# Designing a minibinder against Luteimonas heme oxygenase

A methionine stood out at this site on heme oxygenase from Luteimonas, where a loop and a helix of the starting 64-residue minibinder converged on its side chain. All structures and binding effects described here came from computation alone, with nothing measured.

Target sequence: MEPSAPRPATGLTSQLRAATRGTHDHVDAAFPAGLDSPAVYVRYLQAILPLAQWLHRAWQPDWQALACWHAPERPQQLREDLRRLDTTPTAFELPADAISAAEWLGASYVMEGSAMGARLLARDLDRLQAAHPHVADARSFIDSQLADPRRWGRFRQVLDALPEADASDALRGARRGFGLVEHQLDAMEAPA

Starting binder: MSEEDEADRRAPKLVMGPLDRDDLPYMSPRQRREFLAALAASDEPDDEPEETPAERARRWFRGR

In silico complex, binder last:
């Protein structure tokens, strides 16, 4: 029997959270009033698009044990939502290097965890579409994120079960994943 | 606007990132209720006897 693991505050999910807290705070500060206009909602969707695209491109078919976390539909959902909001995404670059499955899961932490934030934004989106009815047609990404209430809990269990030897790769992936969100926000001008 | 709606608007906007119990002190009362309900739903156990996603991933990483 292995020695008892450190308390939950030191599990890999908690370590990823601690390692990305500064970038997370910076990203949230770009939305001081939540999603209070269609332009701000566009900014939100654009900010997450590079991460979704990176996860799609970096996926390797031989990671079959992780296939339940592969969500290849997300980049197109984001692009279609943006198109319905009359927006062509700001151009972005993606990392060119091959990554390990653990780094991919660390980057996925940013994407999968955003579903919890999205649940708190649901009221903002409801208010937004009441004032701007066309927003109702541009919710395919958010609705997909909210579709399975057990997904985040299951994902946290996967992260916390990773061998210690894979933890540094997962940390790298989480930092890089949030970095893509942050860089996209920084590349866009604030809405007028 | 209700007092709860005003508190909700003044709370820090937790927009983009993963949330956990360490974020509870920064949430409005409505956000806390919604977060805790979502967290409880996310933690519901599988009813099936088969290998969980975490068990499958752990086995795969160990066997690499």
């Amino acid at each position: 029997m292995e020695p008892s693991a450190p308390r939950p505050a030191t599990g890999l999910t908690s370590q990823l959270r601690a390692a990305t807290r500064g970038t997370h705070d910076h990203v949230d500060a770009a939305f001081p009033a939540g999603l209070d206009s269609p332009a701000v909602y566009v900014r939100y969707l654009q900010a997450i698009l590079p991460l979704a695209q990176w996860l799609h491109r970096a996926w390797q078919p031989d990671w079959q044990a992780l296939a339940c976390w592969h969500a290849p539909e997300r980049p197109q959902q984001l692009r279609e939502d943006l198109r319905r909001l009359d927006t062509t995404p700001t151009a972005f670059e993606l990392p060119a290097d091959a990554i390990s499955a653990a780094e991919w899961l660390g980057a996925s932490y940013v994407m999968e965890g955003s579903a919890m934030g999205a649940r708190l934004l649901a009221r903002d989106l409801d208010r937004l579409q009441a004032a701007h009815p066309h927003v109702a047609d541009a919710r395919s990404f958010i609705d997909s994120q909210l579709a399975d209430p057990r997904r985040w809990g299951r994902f946290r269990q996967v992260l916390d079960a990773l061998p210690e030897a894979d933890a540094s790769d997962a940390l790298r992936g989480a930092r890089r994943g949030f970095g893509l969100v942050e860089h996209q926000l920084d590349a866009m001008e604030a809405p007028a | 606007m209700s007092e709860e709606d005003e508190a909700d608007r003044r709370a820090p906007k937790l927009v983009m990132g993963p949330l956990d119990r360490d974020d509870l002190p920064y949430m409005s009362p409505r956000q806390r209720r919604e977060f805790l309900a979502a967290l409880a739903a996310s933690d519901e156990p599988d009813d099936e006897p088969e290998e969980t996603p975490a068990e499958r991933a752990r086995r795969w990483f160990r066997g690499r």

That methionine was the target's Met116. Nearby, the binder's loop ran through a hydrophobic pocket, while its C-terminal helix lay against a separate patch. Every substitution below was in the binder, and each round was compared with the current lead, initially the starting design.

## The C-terminal helix

Round 1 tried Pro53Ile, replacing a proline that rested against the target's Arg154. The substitution was predicted to be tolerated, with no real gain, and was not kept. Isoleucine leaned on the target's Trp69 instead, apparently trading one contact for another of similar value.

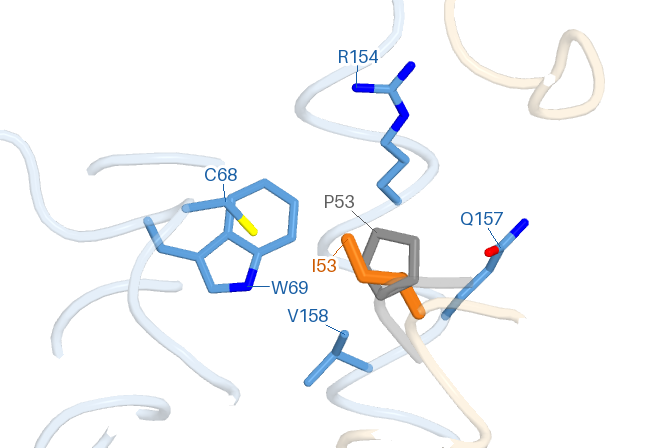
Pro53Ile near the target's Trp69 and Arg154, with the old side chain gray, the new one orange and target residues blue. Here and below, any dashes link polar atoms that lie close in one sampled model; the description keeps to bonds found in a majority of the models.

## The pocket loop and central helix

Round 2 introduced Pro12Gln at a loop position with no steady target contact. The predicted effect was positive, and this became the current lead. Glutamine found no steady partner either, although the binder's Leu39 replaced its Ala38 against target Met116. Removing proline's backbone constraint may have let the loop settle, but the contacts offered no clear explanation.

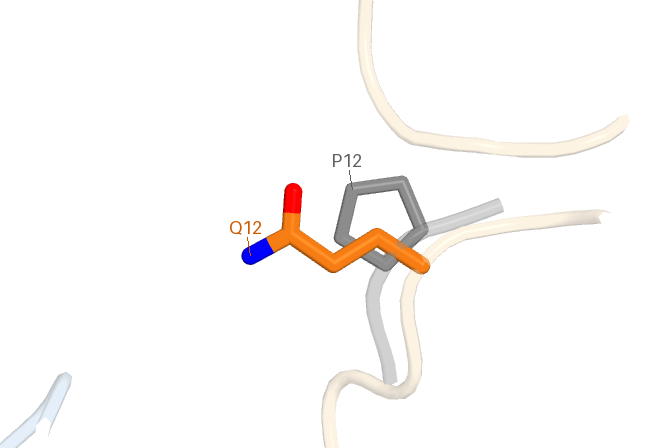
Pro12Gln, with no target residue close enough to be drawn.

Round 3 combined Val15Pro, Met16Ile and Gln31Arg. Val15 had contacted the target's Phe31, Tyr44 and Leu121, Met16 its Val27, Tyr44 and Ile48, and Gln31 its Leu120. The set was computed to be neutral and was set aside. Pro15 and Ile16 kept hydrophobic partners, and Arg31 formed a salt bridge with target Asp124. However, both loop positions lost their backbone hydrogen bonds to target Asp28, so gains and losses may have cancelled.

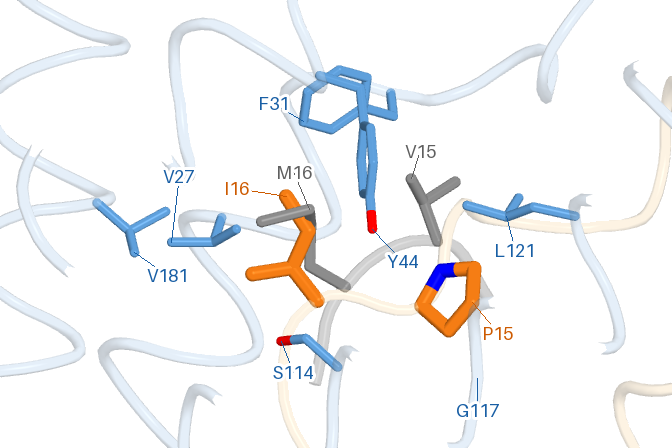
Met16Ile and Val15Pro among the target's Val27, Phe31, Tyr44, Leu121 and Val181.

Round 4 took Val15Pro and Met16Ile in the same pocket and added Ala41Ile, where alanine only grazed the target's Pro149 and Arg150. This combination was predicted to be damaging and was dropped. The loop pair still filled the pocket, and Ile41 pressed against Pro149, but the binder's Ser42 lost its backbone hydrogen bond to that proline.

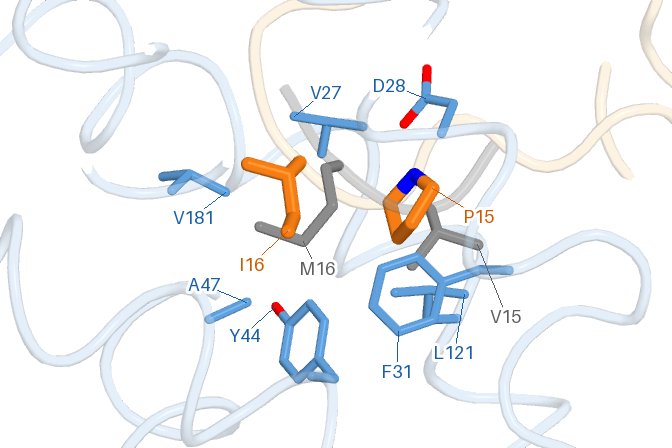
Met16Ile and Val15Pro beside the target's Val27, Asp28, Phe31 and Tyr44.

Round 5 isolated Ala41Ile, at that same light contact with target Pro149 and Arg150. Its predicted effect was negative, leaving the current lead in place. Isoleucine again met Pro149, and the hydrogen bond from binder Ser42 again disappeared. A bulky, branched side chain probably held the backbones apart, which could also account for round 4.

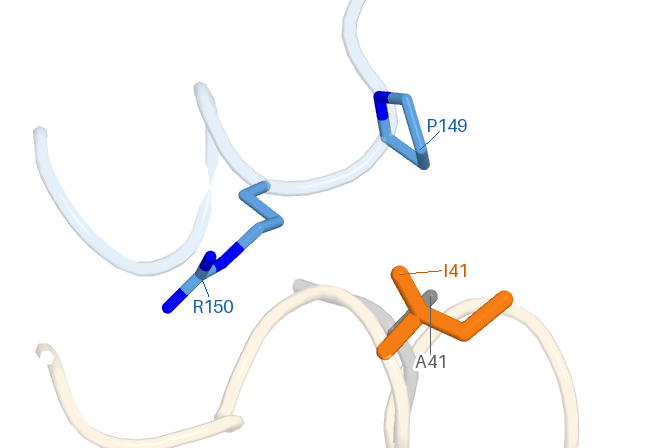
Ala41Ile next to the target's Pro149 and Arg150.

## The loops at the rim

Round 6 brought together Lys13Ala, Glu44Gly and Glu50Gly. Lys13 had lain along the target's Pro32, Ala33 and Gly34, Glu44 brushed its Arg150, and Glu50 had no steady partner. The trio was computed to be favorable and became the current lead. Ala13 retained only Pro32, and the glycines added no contacts, while the binder's Ala38 returned to target Met116. A more flexible or less acidic linker may have helped the helices seat themselves.

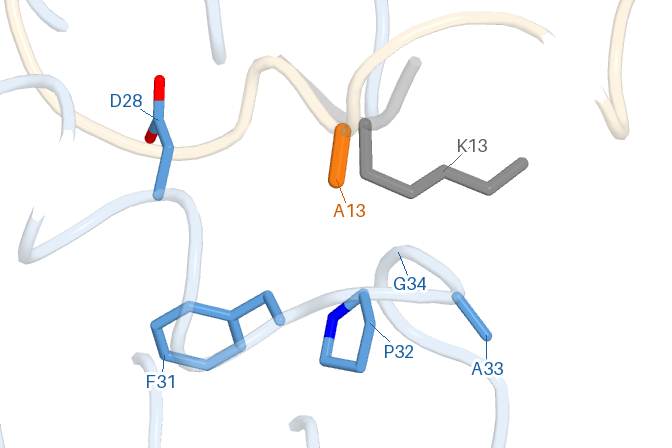
Lys13Ala alongside the target's Pro32, Ala33 and Gly34.

Round 7 reversed one substitution with Ala13Lys, where alanine touched target Pro32. The predicted effect was neutral, so alanine stayed. Lysine recovered the target's Ala33 and Gly34 to no evident benefit, suggesting that the previous gain came from one or both linker substitutions.

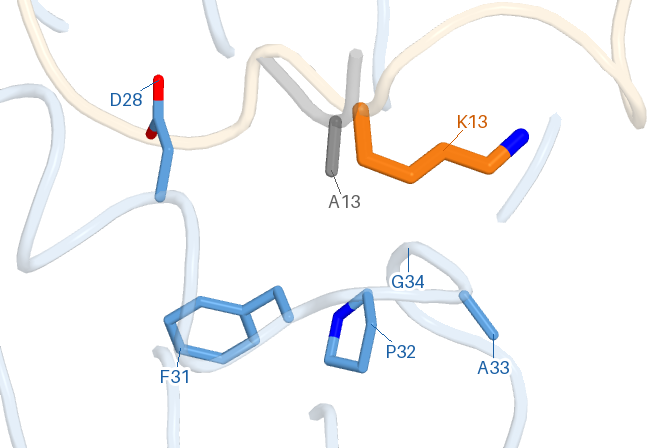
Ala13Lys facing the target's Pro32, Ala33 and Gly34.

In round 8, Gly44Arg replaced a glycine at the fringe of the target's Arg150. It was predicted to be tolerated but was not adopted. The new arginine sat near Arg150 despite their like charges, perhaps because a long side chain on a loop could turn toward solvent. Glycine itself seemed dispensable here.

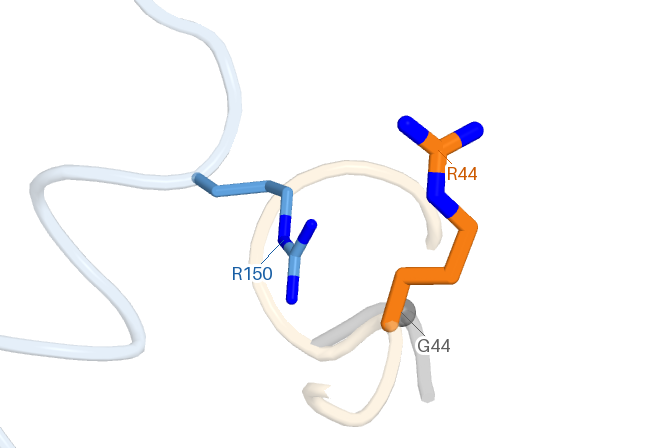
Gly44Arg near the target's Arg150.

Round 9 tested Ala13His, Asp20Trp, Tyr26Glu and Glu34Asp. Ala13 had touched target Pro32, and Tyr26 skimmed target Arg21, while Asp20 and Glu34 formed salt bridges with the target's Arg17 and Arg123, respectively. Computation showed no net change, and the current lead stood. His13 made only glancing contacts and Glu26 no steady ones, but Asp34 kept its bridge. Trp20 lay against the target's Thr13 and Arg17, possibly making up in packing what it lost in charge pairing.

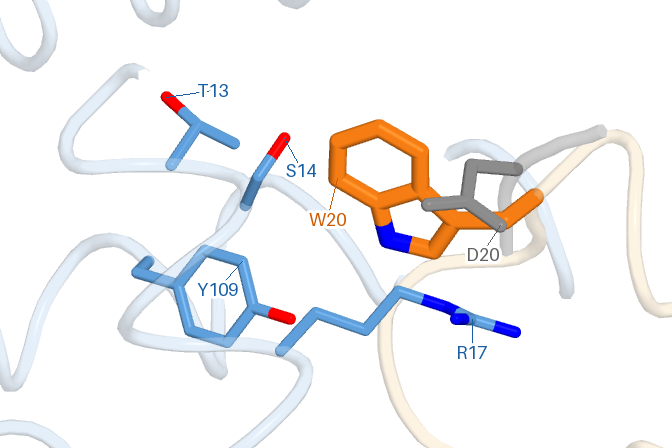
Asp20Trp by the target's Thr13 and Arg17.

## The helical contacts and the pocket

Round 10 made the single substitution Leu39Tyr, at a leucine resting on target Met116. It was computed to be unfavorable and was discarded. Tyrosine reached over to hydrogen-bond with target Arg156, and both it and the binder's Ala38 left Met116. The new polar contact probably could not repay the lost hydrophobic cover on the methionine.

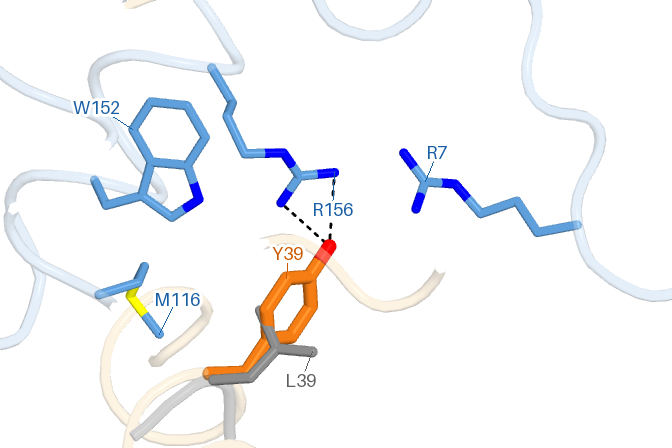
Leu39Tyr with the target's Met116, Trp152 and Arg156.

Round 11 grouped Leu14Phe, Met16Ile and Gln31Arg. Leu14 and Gln31 had both touched target Leu120, and Met16 sat in the pocket with backbone hydrogen bonds to target His24 and Asp28. The predicted effect was negative, so none was kept. Phe14 left Leu120 and took over the backbone bond to Asp28, Ile16 lost target Ala47 and Ile48, and Arg31 bridged to target Asp124 while approaching the like-charged Arg127. Shallower pocket filling or repulsion could have contributed, but neither was isolated.

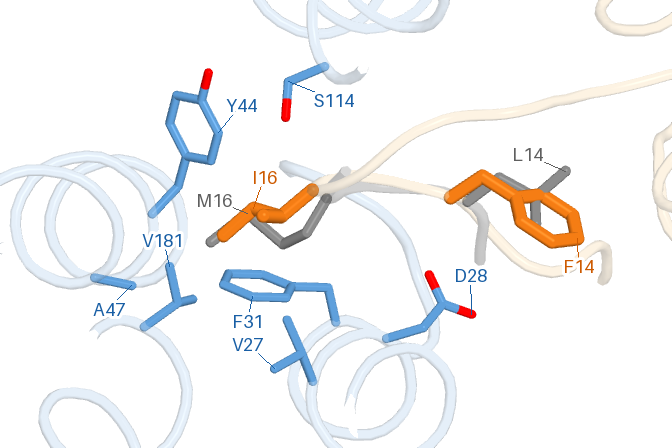
Met16Ile and Leu14Phe near the target's Val27, Asp28, Phe31 and Tyr44.

Round 12 turned to Ala54Leu, where alanine nestled against the target's Gln157 and Val158. The substitution was predicted to be damaging and went no further. Leucine kept the same partners, but the binder's Arg58 lost target Ala161 and neighboring contacts shifted. The extra bulk likely nudged the helix out of place.

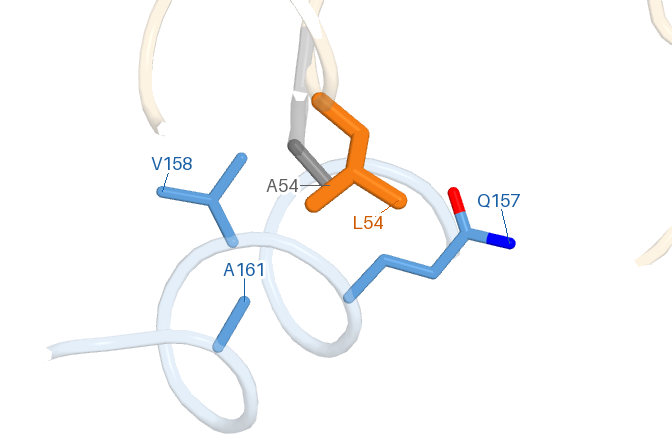
Ala54Leu against the target's Gln157, Val158 and Ala161.

Round 13 combined Leu14Lys, Asp23Asn, Glu34Trp and Phe61Trp. Leu14 had contacted target Leu120, Asp23 and Glu34 paired with target Arg17 and Arg123, and Phe61 occupied a hollow lined by the target's Leu66, Leu105, Leu162 and Pro163. The group was computed to be unfavorable and was rejected. Both salt bridges vanished, Lys14 left Leu120 as Trp34 moved onto it, and Trp61 no longer reached Leu105. Any of these changes might have been responsible.

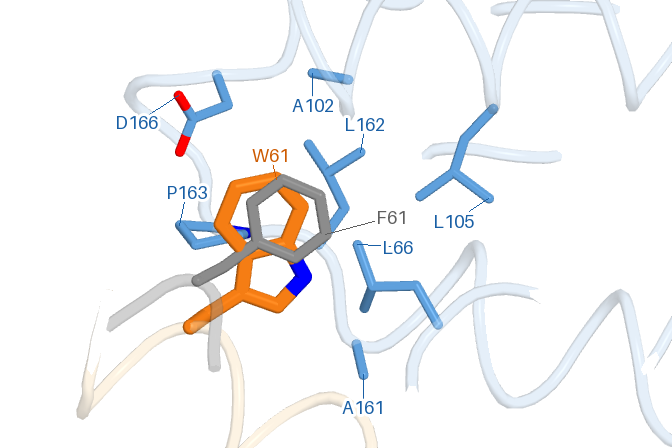
Phe61Trp among the target's Leu66, Leu105, Leu162 and Pro163.

Round 14 applied Pro18Leu, Tyr26Phe, Ala41Ser and Arg58Phe. Pro18 had been tucked against the target's Tyr109, Gly113, Trp152 and Phe178, with a backbone hydrogen bond to its Arg17. Tyr26 and Ala41 made only faint contacts, and Arg58 touched target Ala161. The predicted effect was strongly negative, and the variant was abandoned. It could not be placed reliably on the target, so its contacts were unreadable. Losing the snug, rigid proline was a plausible cause, though unproven.

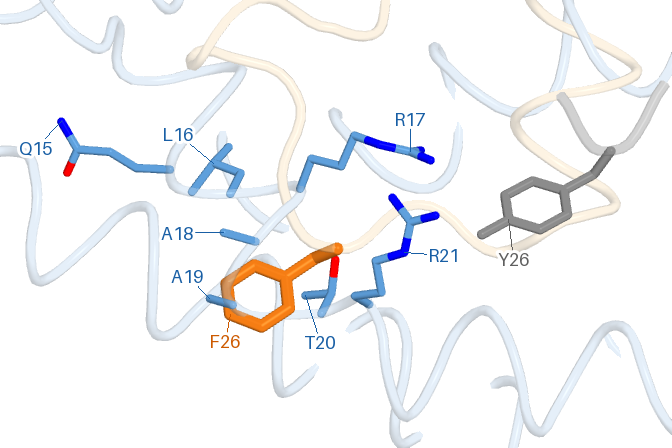
Tyr26Phe near the target's Arg17 and Arg21, with the variant laid onto the earlier design's pose.

Round 15 comprised Gln12Asn, Leu19Gln, Leu39Ala and Phe61Tyr. Gln12 had brushed target Asp25, both leucines covered target Met116, and Phe61 sat in its hollow. Together they were predicted to be damaging, and the current lead remained. Asn12 and Gln19 had no steady partners, Ala39 hardly reached Met116, and Tyr61 hydrogen-bonded to the backbone of target Val158 while losing Ala101 and Ala102. Uncovering the methionine would fit round 10, although the other substitutions may have shared the blame.

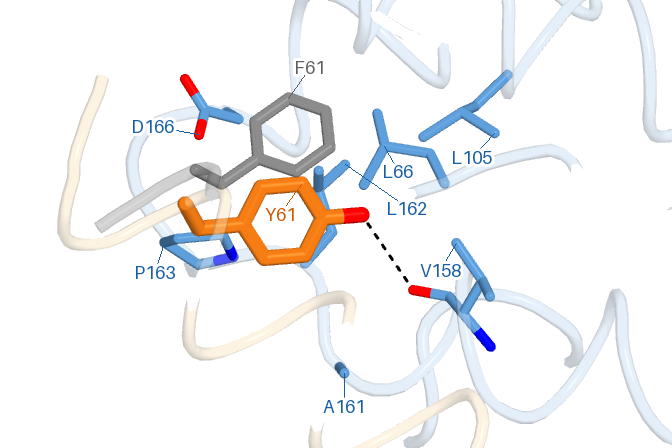
Phe61Tyr with the target's Leu66, Leu105, Val158 and Leu162.

Round 16 joined Leu14Phe, Val15Pro, Met16Ile and Gly44Arg. Leu14 had rested on target Leu120, Val15 and Met16 filled the pocket with backbone bonds to target Asp28, and Gly44 grazed target Arg150. The combination was predicted to be advantageous and became the current lead. Phe14 and Arg44 made only light contacts, Pro15 kept valine's hydrophobic partners, and Ile16 kept methionine's, including target Ala47 and Ile48. Although the bonds to Asp28 went, the binder's Ala11 gained a backbone bond to target Gly34, and its Asp8 a salt bridge to target Arg127. Each substitution had appeared before without a gain, so the benefit probably depended on their combination, perhaps through a reshaped loop.

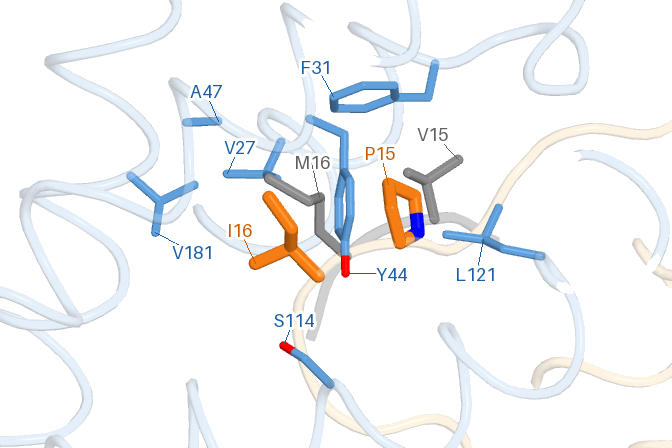
Met16Ile and Val15Pro surrounded by the target's Val27, Phe31, Tyr44, Ala47, Leu121 and Val181.

## What this target wants from a binder

The best design overall came from round 16, carrying Pro12Gln, Lys13Ala, Leu14Phe, Val15Pro, Met16Ile, Glu44Arg and Glu50Gly. It was computed to be far more favorable than the start, with a confidently modelled interface.

Final binder: MSEEDEADRRAQAFPIGPLDRDDLPYMSPRQRREFLAALAASDRPDDEPGETPAERARRWFRGR

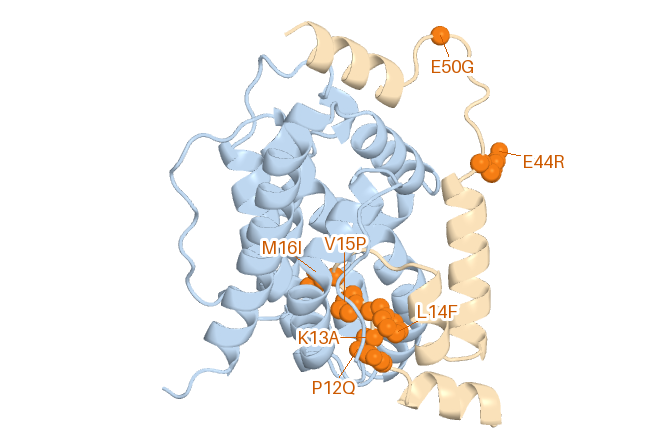
The whole final complex, with the target pale blue, the binder pale orange and side chains that differ from the start as orange spheres.

The predictions favored hydrophobic residues at binder positions 15 and 16, in the pocket around the target's Val27, Phe31 and Tyr44, with proline and isoleucine helping only in the right company. They also favored keeping the binder's Leu19, Phe35, Ala38 and Leu39 over target Met116. Binder Pro18 and Phe61 looked like anchors worth preserving, though neither was changed alone.

Around that core, the best model paired binder acids at 8, 22, 23, 34, 43 and 46 with target arginines. Positions 13, 44 and 53 accepted varied side chains, while leaving proline at 12 and removing the glutamates at 44 and 50 together accompanied predicted gains. The clearest things to avoid were extra bulk at Ala41 or Ala54, where small side chains seemed to allow a close approach, and trading Leu39's hydrophobic contact for a tyrosine's hydrogen bond.